Q: The target is an ABM domain-containing protein from Pseudomonas, with the sequence: MLKLAINTIELQAQMDDDLHMEILSLLNRIKRISPHCVKYNLTPNTSSDGWIIKFTWLDTASMRNHFSSESLQALLTLLVSRCSKLYFEETFSTLE

The starting antibody Fv, numbered sequentially along its heavy (H:) and light (L:) chains, with target residues left unprefixed, is: VH: QVQLVQSGAEVVKPGASVKVSCKASGYTDDIYAMHWVRQAPGQGLEWIGSIMAAYEYKNYAQKFQGRATLTVDTSISTAYMELSRLRSDDTAVYYCTRWWIHSGRQVEVWGKGTTVTVSS VL: DIVMTQTPLSLSVTPGQPASISCKSSQSLVRSYGDTKLSWYLQKPGQSPQSLIYKLSNRYSGVPDRFSGSGSGTDFTLKISRVEAEDVGVYYCGQTYQKPYTFGSGTKVEIK

Predicted starting complex, target first:
């Protein structure tokens, strides 16, 4: 109840509008079809081409079930084909 | 079917500011980009800037940085472009254009334009 | 900034005949993943621009198939296979490869 699961994806990309829109559309789709997904963020990192995606989940099971979804496959396919320096992390947070 | 309705023509003095509105009618997705383009009399198209509506992620052409401000009000489906410290060479038709992805295809809609005349 | 150079500046075409408009960019518009970030627009007399083609060769919905786009990384062509009276106006190429987005100076197409 007090512990949220956070999936973080760090990436490098020269973000043009098409790529930006495609990423956001996939993130929004994941949020809409995943009832235990609390929120998502896409934010610039400190480097000029760095970006961070975060998904926040109500629990670890919900996050882990998402890893086999078609919507995540679509996102990962896009990221692998268009971005570089992909780094994946799972972390946990107490209720903020 | 989305249509963009822009605010009416403006006549303003040098040094003043103008705020042009662009309201989307019909169903709109939460994820879209709004671009602003202007066209001086007898001239071509000039990009001013863009805003990614859901996050208010903004970009401006260098010549407009510090003078142009792009905003959105999602509660009324309206985007705004404000241009300050107006000069006579800012006289132009100002267009909004909205684009997004629908069913794997890119969609783009243009407003009808707002004429801004800067007159001394 | 990426400079977009259009030729010709104007074009008079007999109805039913083909028309071809050239656009050149000062640098490649091709992304590493293969997309070419070139668009074409038409501004009919007294109207706002309308979008014809995105990503080099993709027609927007409702754009007749007599319009086609092609090109390389820096040299682009819009072709109209059979010009009709409704095709009159100023055609612009534009790039969405990097900001600021930039446009060609336009090509005016008229019926003679």
């Amino acid at each position: 109840m007090l512990k949220l699961a956070i999936n973080t994806i760090e990436l490098q990309a020269q973000m043009d509008d098409d790529l930006h829109m495609e990423i956001l559309s996939l993130l929004n789709r994941i949020k809409r079809i995943s009832p235990h997904c609390v929120k998502y963020n896409l934010t610039p990192n400190t480097s000029s081409d760095g970006w961070i995606i975060k998904f926040t989940w109500l629990d670890t099971a919900s996050m882990r079930n998402h890893f086999s979804s078609e919507s995540l496959q679509a996102l990962l396919t896009l990221l692998v084909s268009r971005c570089s320096k992909l780094y994946f992390e799972e972390t946990f947070s107490t209720l903020e | 079917q989305v249509q963009l309705v822009q605010s009416g023509a403006e006549v303003v003095k040098p040094g003043a500011s103008v705020k042009v509105s662009c309201k989307a009618s019909g169903y709109t997705d939460d994820i879209y980009a709004m671009h602003w383009v202007r066209q001086a009399p007898g001239q071509g198209l000039e990009w001013i800037g863009s805003i990614m509506a859901a996050y208010e992620y903004k970009n401006y052409a260098q010549k407009f940085q510090g003078r142009a401000t792009l905003t959105v009000d999602t509660s009324i489906s309206t985007a705004y472009m404000e241009l300050s410290r107006l000069r006579s060479d800012d006289t132009a038709v100002y267009y909004c254009t909205r684009w997004w992805i629908h069913s794997g295809r890119q969609v783009e809609v243009w407003g009808k334009g707002t004429t801004v005349t800067v007159s001394s | 900034d990426i400079v977009m150079t259009q030729t010709p500046l104007s074009l008079s075409v007999t109805p039913g005949q083909p028309a071809s408009i050239s656009c050149k960019s000062s640098q490649s518009l091709v992304r590493s993943y293969g997309d070419t970030k070139l668009s074409w627009y038409l501004q009919k007399p007294g109207q706002s621009p309308q979008s014809l083609i995105y990503k080099l060769s993709n027609r927007y919905s409702g754009v007749p198939d007599r319009f086609s786009g092609s090109g390389s990384g820096t040299d682009f062509t819009l072709k109209i296979s059979r010009v009709e009276a409704e095709d009159v106006g100023v055609y612009y190429c534009g790039q969405t490869y990097q900001k600021p987005y930039t446009f060609g100076s336009g090509t005016k197409v008229e019926i003679k």

A: All structures and binding effects discussed here come from computation, not measurement.

Q: What does H:Tyr32→Lys do in CDR-H1?

A: It is predicted to be harmful. The tyrosine only grazes Met21, on a target helix, and the lysine makes no lasting contact at all. H:Met52 also loses its packing against Leu24. The ring may help hold its neighbours against this nonpolar patch in a way that a flexible, charged chain cannot. The starting design remains the template, the best design so far, on which the next step builds.

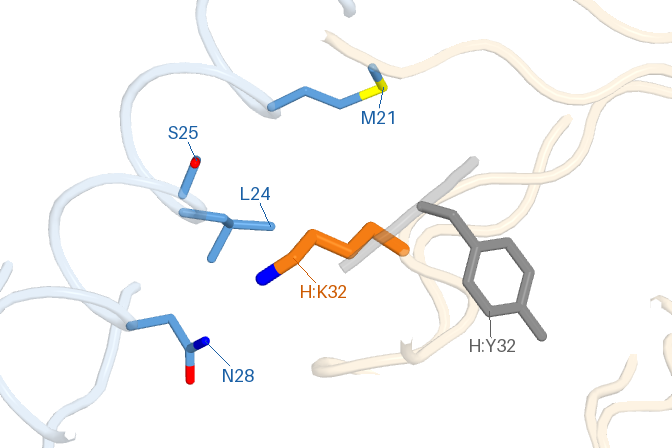
H:Tyr32→Lys near Met21, Leu24, Ser25 and Asn28, with the old side chain in gray, the new one in orange and target residues in blue. Only one of the repeated predictions is pictured each time, with dashes for its possible hydrogen bonds; the discussion ignores those that don't recur across predictions.

Q: And H:Trp99→Leu, in CDR-H3?

A: Predicted binding is improved. Tryptophan lies against Asp17, Asp18 and Met21, while leucine keeps Asp17 and Met21 but lets go of Asp18. L:Lys55 stops packing on Asp18 too. Meanwhile CDR-H2 shifts its contacts: H:Tyr55 leaves Tyr40 to pack against and hydrogen-bond with His20, and H:Tyr57 reaches Pro44. Removing the bulky ring may let the antibody settle better along the helix. This mutation joins the template.

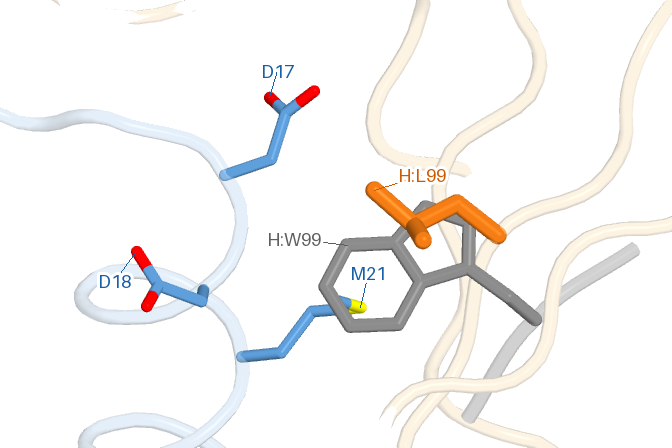
H:Trp99→Leu with the target's Asp17, Asp18 and Met21.

Q: How does H:Ala33→Asn fare in CDR-H1?

A: The modelled interaction gets weaker. Both side chains merely brush Asp17 and Met21, but their surroundings change. H:Ile31 comes off Met21, and the hydrogen bonds from H:His35 to Asp17 and from H:Tyr55 to His20 disappear. The light chain gains contacts, L:Arg31 and L:Tyr33 with Asp16 and L:Lys55 with Glu22, evidently without making up the loss. Asparagine probably crowds its neighbours, and alanine stays.

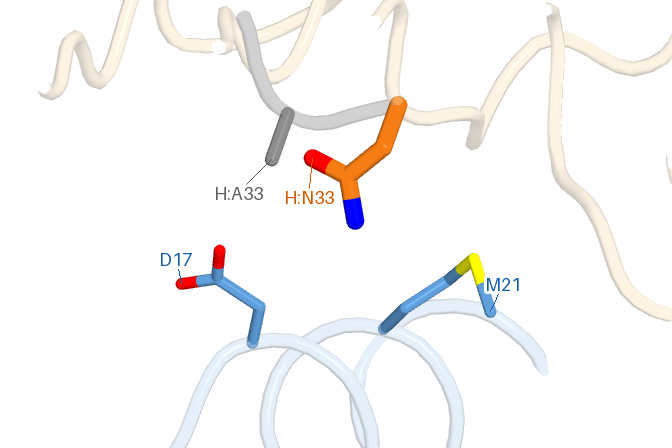
H:Ala33→Asn beside Asp17 and Met21 of the target.

Q: What about H:Met52→Leu in CDR-H2?

A: Predicted binding is sharply reduced. Methionine spans His20, Met21 and Leu24 on the helix face, whereas leucine reaches only His20. Packing is also lost between H:Tyr55 and His20, H:Tyr57 and Pro44, and H:Leu99 and Asp17. The two side chains are similarly hydrophobic, so shape is the likely cause: an unbranched, flexible chain can follow a surface that a forked one fits poorly. The template keeps methionine.

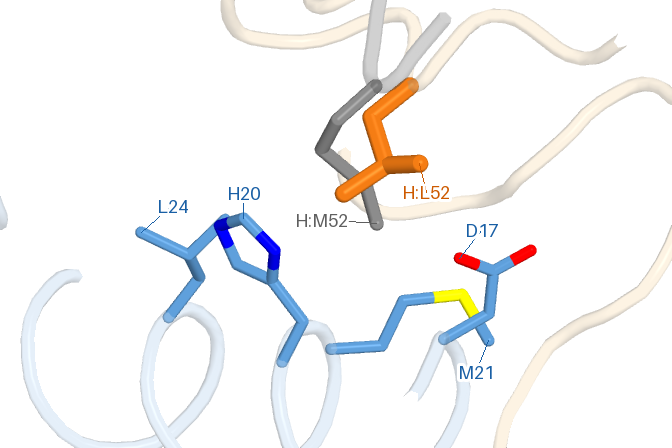
H:Met52→Leu with the target's Asp17, His20, Met21 and Leu24.

Q: What happens with H:Ile31→Val in CDR-H1?

A: This mutation is predicted to be harmful. Isoleucine rests along Met21, Leu24, Ser25 and Asn28. Valine, a carbon shorter, holds Met21 and Leu24 but no longer reaches the others. H:Tyr57 also slips off Pro44, and H:Leu99 off Asp17. The extra length seems to matter for covering successive turns of the helix, so isoleucine is retained.

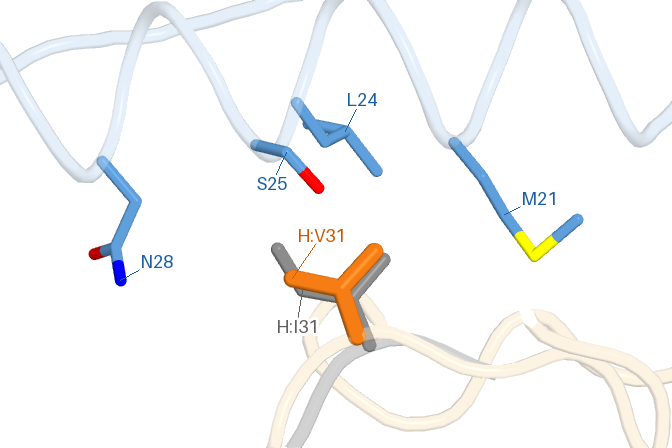
H:Ile31→Val alongside Met21, Leu24, Ser25 and Asn28 of the target.

Q: Back in CDR-H2, what comes of H:Tyr55→Asp?

A: The modelled interaction gets stronger. Tyrosine hydrogen-bonds to His20 and packs against it and Leu24. Aspartate gives up the packing but keeps a hydrogen bond to His20. Elsewhere H:Ile31 loses Asn28, while L:Arg31 packs on Asp16 and L:Tyr33 hydrogen-bonds to it. A carboxylate is a good partner for a histidine ring, and the compact side chain may fit more easily, though the contacts alone do not settle the reason. The template now carries H:Asp55 along with H:Leu99.

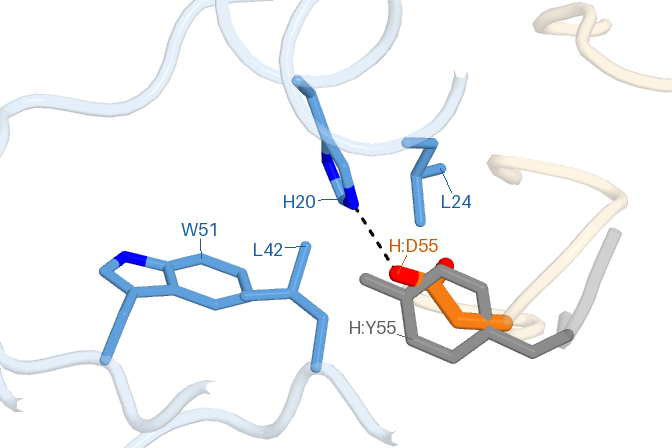
H:Tyr55→Asp with the target's His20, Leu24, Leu42 and Trp51.

Q: Does H:Trp100→Tyr in CDR-H3 change anything?

A: Predicted binding is unchanged. Either ring makes only glancing contact with Met21, and the one addition is H:Ala33 packing on Asp17. This position seems peripheral enough to take either aromatic. With no clear gain, the template keeps tryptophan.

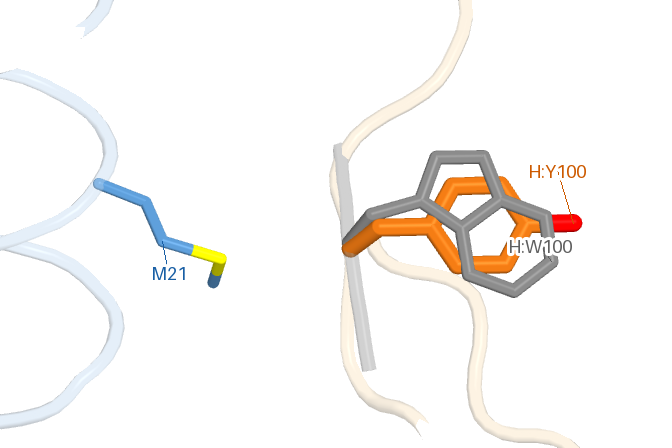
H:Trp100→Tyr near the target's Met21.

Q: In the light chain's CDR-L1, what is the effect of L:Tyr33→Trp?

A: It is predicted to be harmless. Tyrosine packs on Arg82 and hydrogen-bonds to Asp16, in a target loop. Tryptophan keeps the packing but loses that bond, and L:Arg31 loses its hydrogen bond to the Gln14 backbone. A broad ring against the arginine may be enough here, or these polar contacts may contribute little. Tyrosine stays in place.

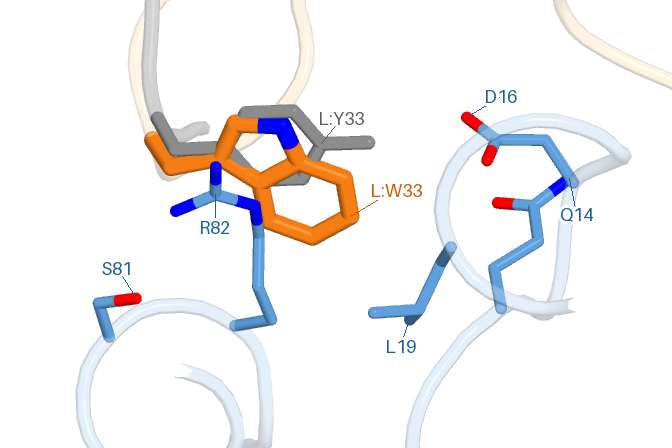
L:Tyr33→Trp with the target's Gln14, Asp16, Leu19, Ser81 and Arg82.

Q: And L:Gln98→Val, in CDR-L3?

A: The modelled interaction holds about steady. Glutamine just skims Gln14, and valine has no persistent contact with the target. There seems to be little to lose at this edge of the site, and the mutation is not carried forward.

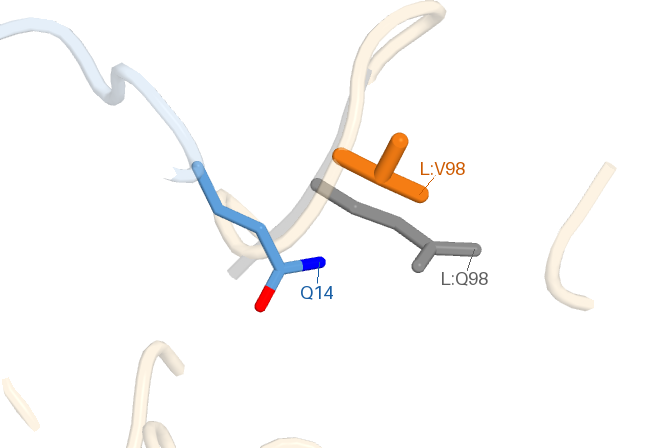
L:Gln98→Val near the target's Gln14.

Q: What does H:Tyr57→Arg do in CDR-H2?

A: Predicted binding is reduced. Tyrosine packs against His20 on the helix and against Pro44 and Trp51 on the strands. Arginine keeps His20 and Pro44 but loses Trp51, and L:Arg31 no longer packs on Asp16. A flat aromatic ring probably suits this cluster of rings better than a mobile, charged chain does. The template retains tyrosine.

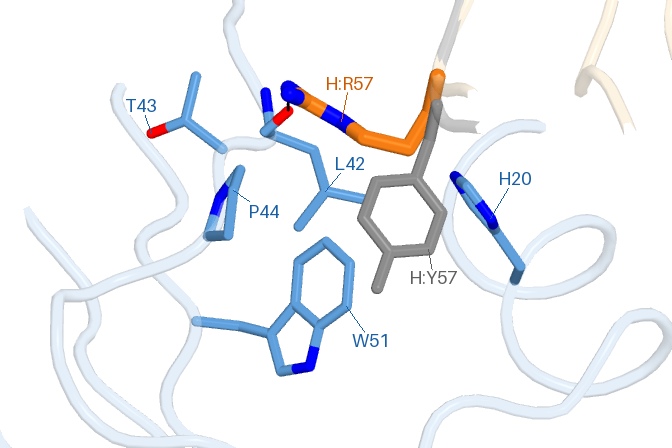
H:Tyr57→Arg with His20, Leu42, Thr43, Pro44 and Trp51 of the target.

Q: Returning to CDR-L3, how does L:Gln98→Glu turn out?

A: This step leaves predicted binding unchanged. Glutamate brushes Gln14 just as glutamine does, and H:Ile101 picks up packing on Asp18. Together with the valine result, this suggests that the position is largely indifferent to polarity or an added negative charge. Glutamine remains.

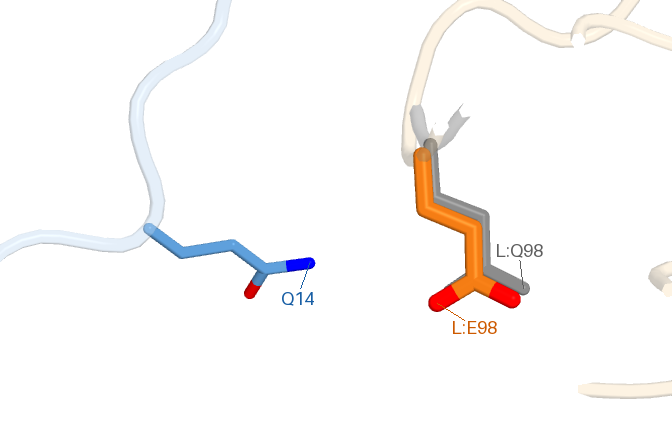
L:Gln98→Glu next to the target's Gln14.

Q: What about H:Ile101→Val in CDR-H3?

A: The mutation is predicted to be harmless. Isoleucine packs on Met21, and the shorter valine only grazes it. The same trimming is costly in the prediction at H:Ile31, so this contact with Met21 appears to be the less important one. The template is left as it is.

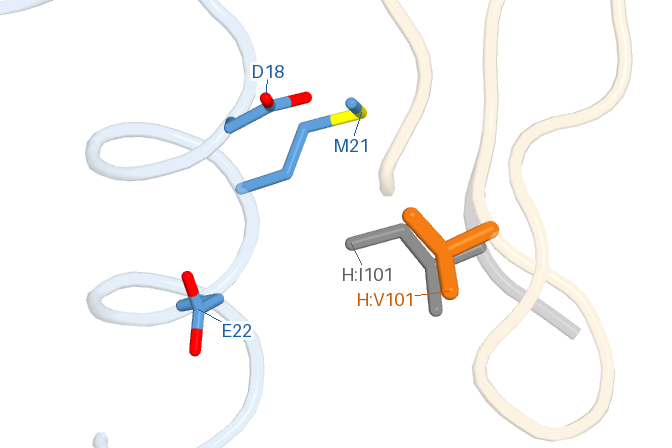
H:Ile101→Val with the target's Asp18, Met21 and Glu22.

Q: And H:Ile101→Arg at the same position?

A: The modelled interaction stays about the same. Arginine keeps the packing on Met21, extends it to Glu22 and forms a salt bridge with Asp18. The charges match, but L:Lys37 and L:Lys55 already pair with Asp18, and the cost of taking water away from charged groups may cancel the gain. Isoleucine stays.

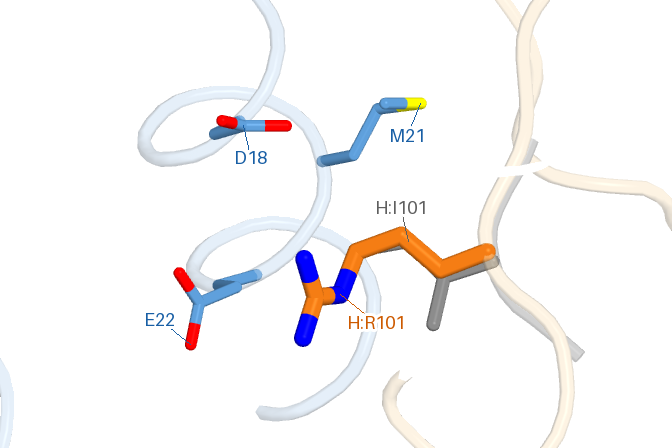
H:Ile101→Arg with the target's Asp18, Met21 and Glu22.

Q: What follows from H:Leu99→Thr in CDR-H3?

A: Predicted binding is essentially unchanged. Leucine packs on Asp17 and Met21, whereas threonine only skims Met21, and H:Met52 takes up packing on Asp17. Since threonine does about as well as leucine, the earlier gain here probably comes from shedding tryptophan's bulk more than from leucine's own contacts. The template keeps leucine.

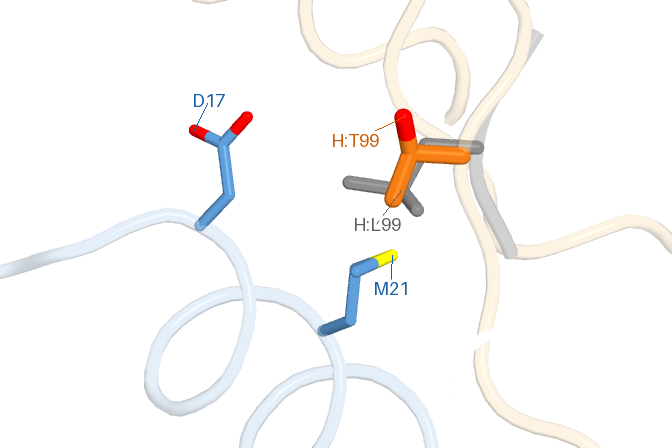
H:Leu99→Thr beside the target's Asp17 and Met21.

Q: How does H:Ala33→Arg fare in CDR-H1?

A: It is predicted to be harmful. Where alanine only brushes Asp17 and Met21, arginine packs on Asp17, forms a salt bridge with it, and hydrogen-bonds to its backbone and to His20. But H:His35 loses its hydrogen bond to Asp17, H:Leu99 comes off Asp17, and H:Ile31 comes off Met21. The H:His35 and H:Ile31 losses also occur with asparagine, suggesting that a larger side chain here displaces established contacts, whatever new ones it makes. Alanine is kept.

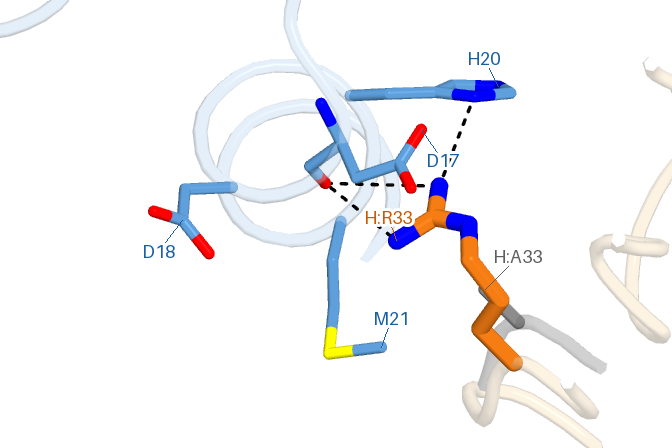
H:Ala33→Arg with the target's Asp17, Asp18, His20 and Met21.

Q: Which design is best overall?

A: It is the template carrying H:Trp99→Leu and H:Tyr55→Asp. Its predicted binding is greatly improved over the start, and its interface is modelled with confidence. The sequence is: VH: QVQLVQSGAEVVKPGASVKVSCKASGYTDDIYAMHWVRQAPGQGLEWIGSIMAADEYKNYAQKFQGRATLTVDTSISTAYMELSRLRSDDTAVYYCTRLWIHSGRQVEVWGKGTTVTVSS VL: DIVMTQTPLSLSVTPGQPASISCKSSQSLVRSYGDTKLSWYLQKPGQSPQSLIYKLSNRYSGVPDRFSGSGSGTDFTLKISRVEAEDVGVYYCGQTYQKPYTFGSGTKVEIK

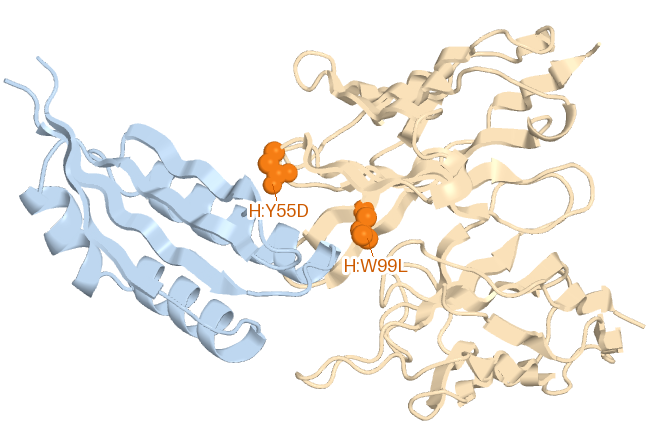
The whole final complex, with the target in pale blue, the antibody in pale orange and the side chains that differ from the start as orange spheres.

Q: What does this target want from a binder?

A: The predictions favor closely fitted packing on the helix face formed by His20, Met21 and Leu24. That means a flexible methionine at H:52, the full reach of isoleucine at H:31, and an aromatic ring at H:57 that bridges to Pro44 and Trp51. Around these, they favor a compact hydrogen-bonding partner for His20, aspartate at H:55, and a modest side chain such as leucine or threonine at H:99. They also favor keeping alanine at H:33 and tyrosine at H:32.

The acidic stretch from Asp16 to Asp18 is met by positive charges from L:Arg31, L:Lys37, L:Lys55 and L:Lys99, and by hydrogen bonds from H:His35, L:Tyr33 and L:Tyr101. Of these, only L:Tyr33 is mutated, so the importance of the rest is inferred from the modelled contacts. Positions H:100, H:101, L:33 and L:98 accept the substitutions tried without predicted gain.

The things to avoid are leucine at H:52, a shorter chain at H:31, a positive charge in place of the ring at H:32 or H:57, and added bulk at H:33 or H:99. A new salt bridge is not enough by itself, and the predictions favor preserving the fit along the helix.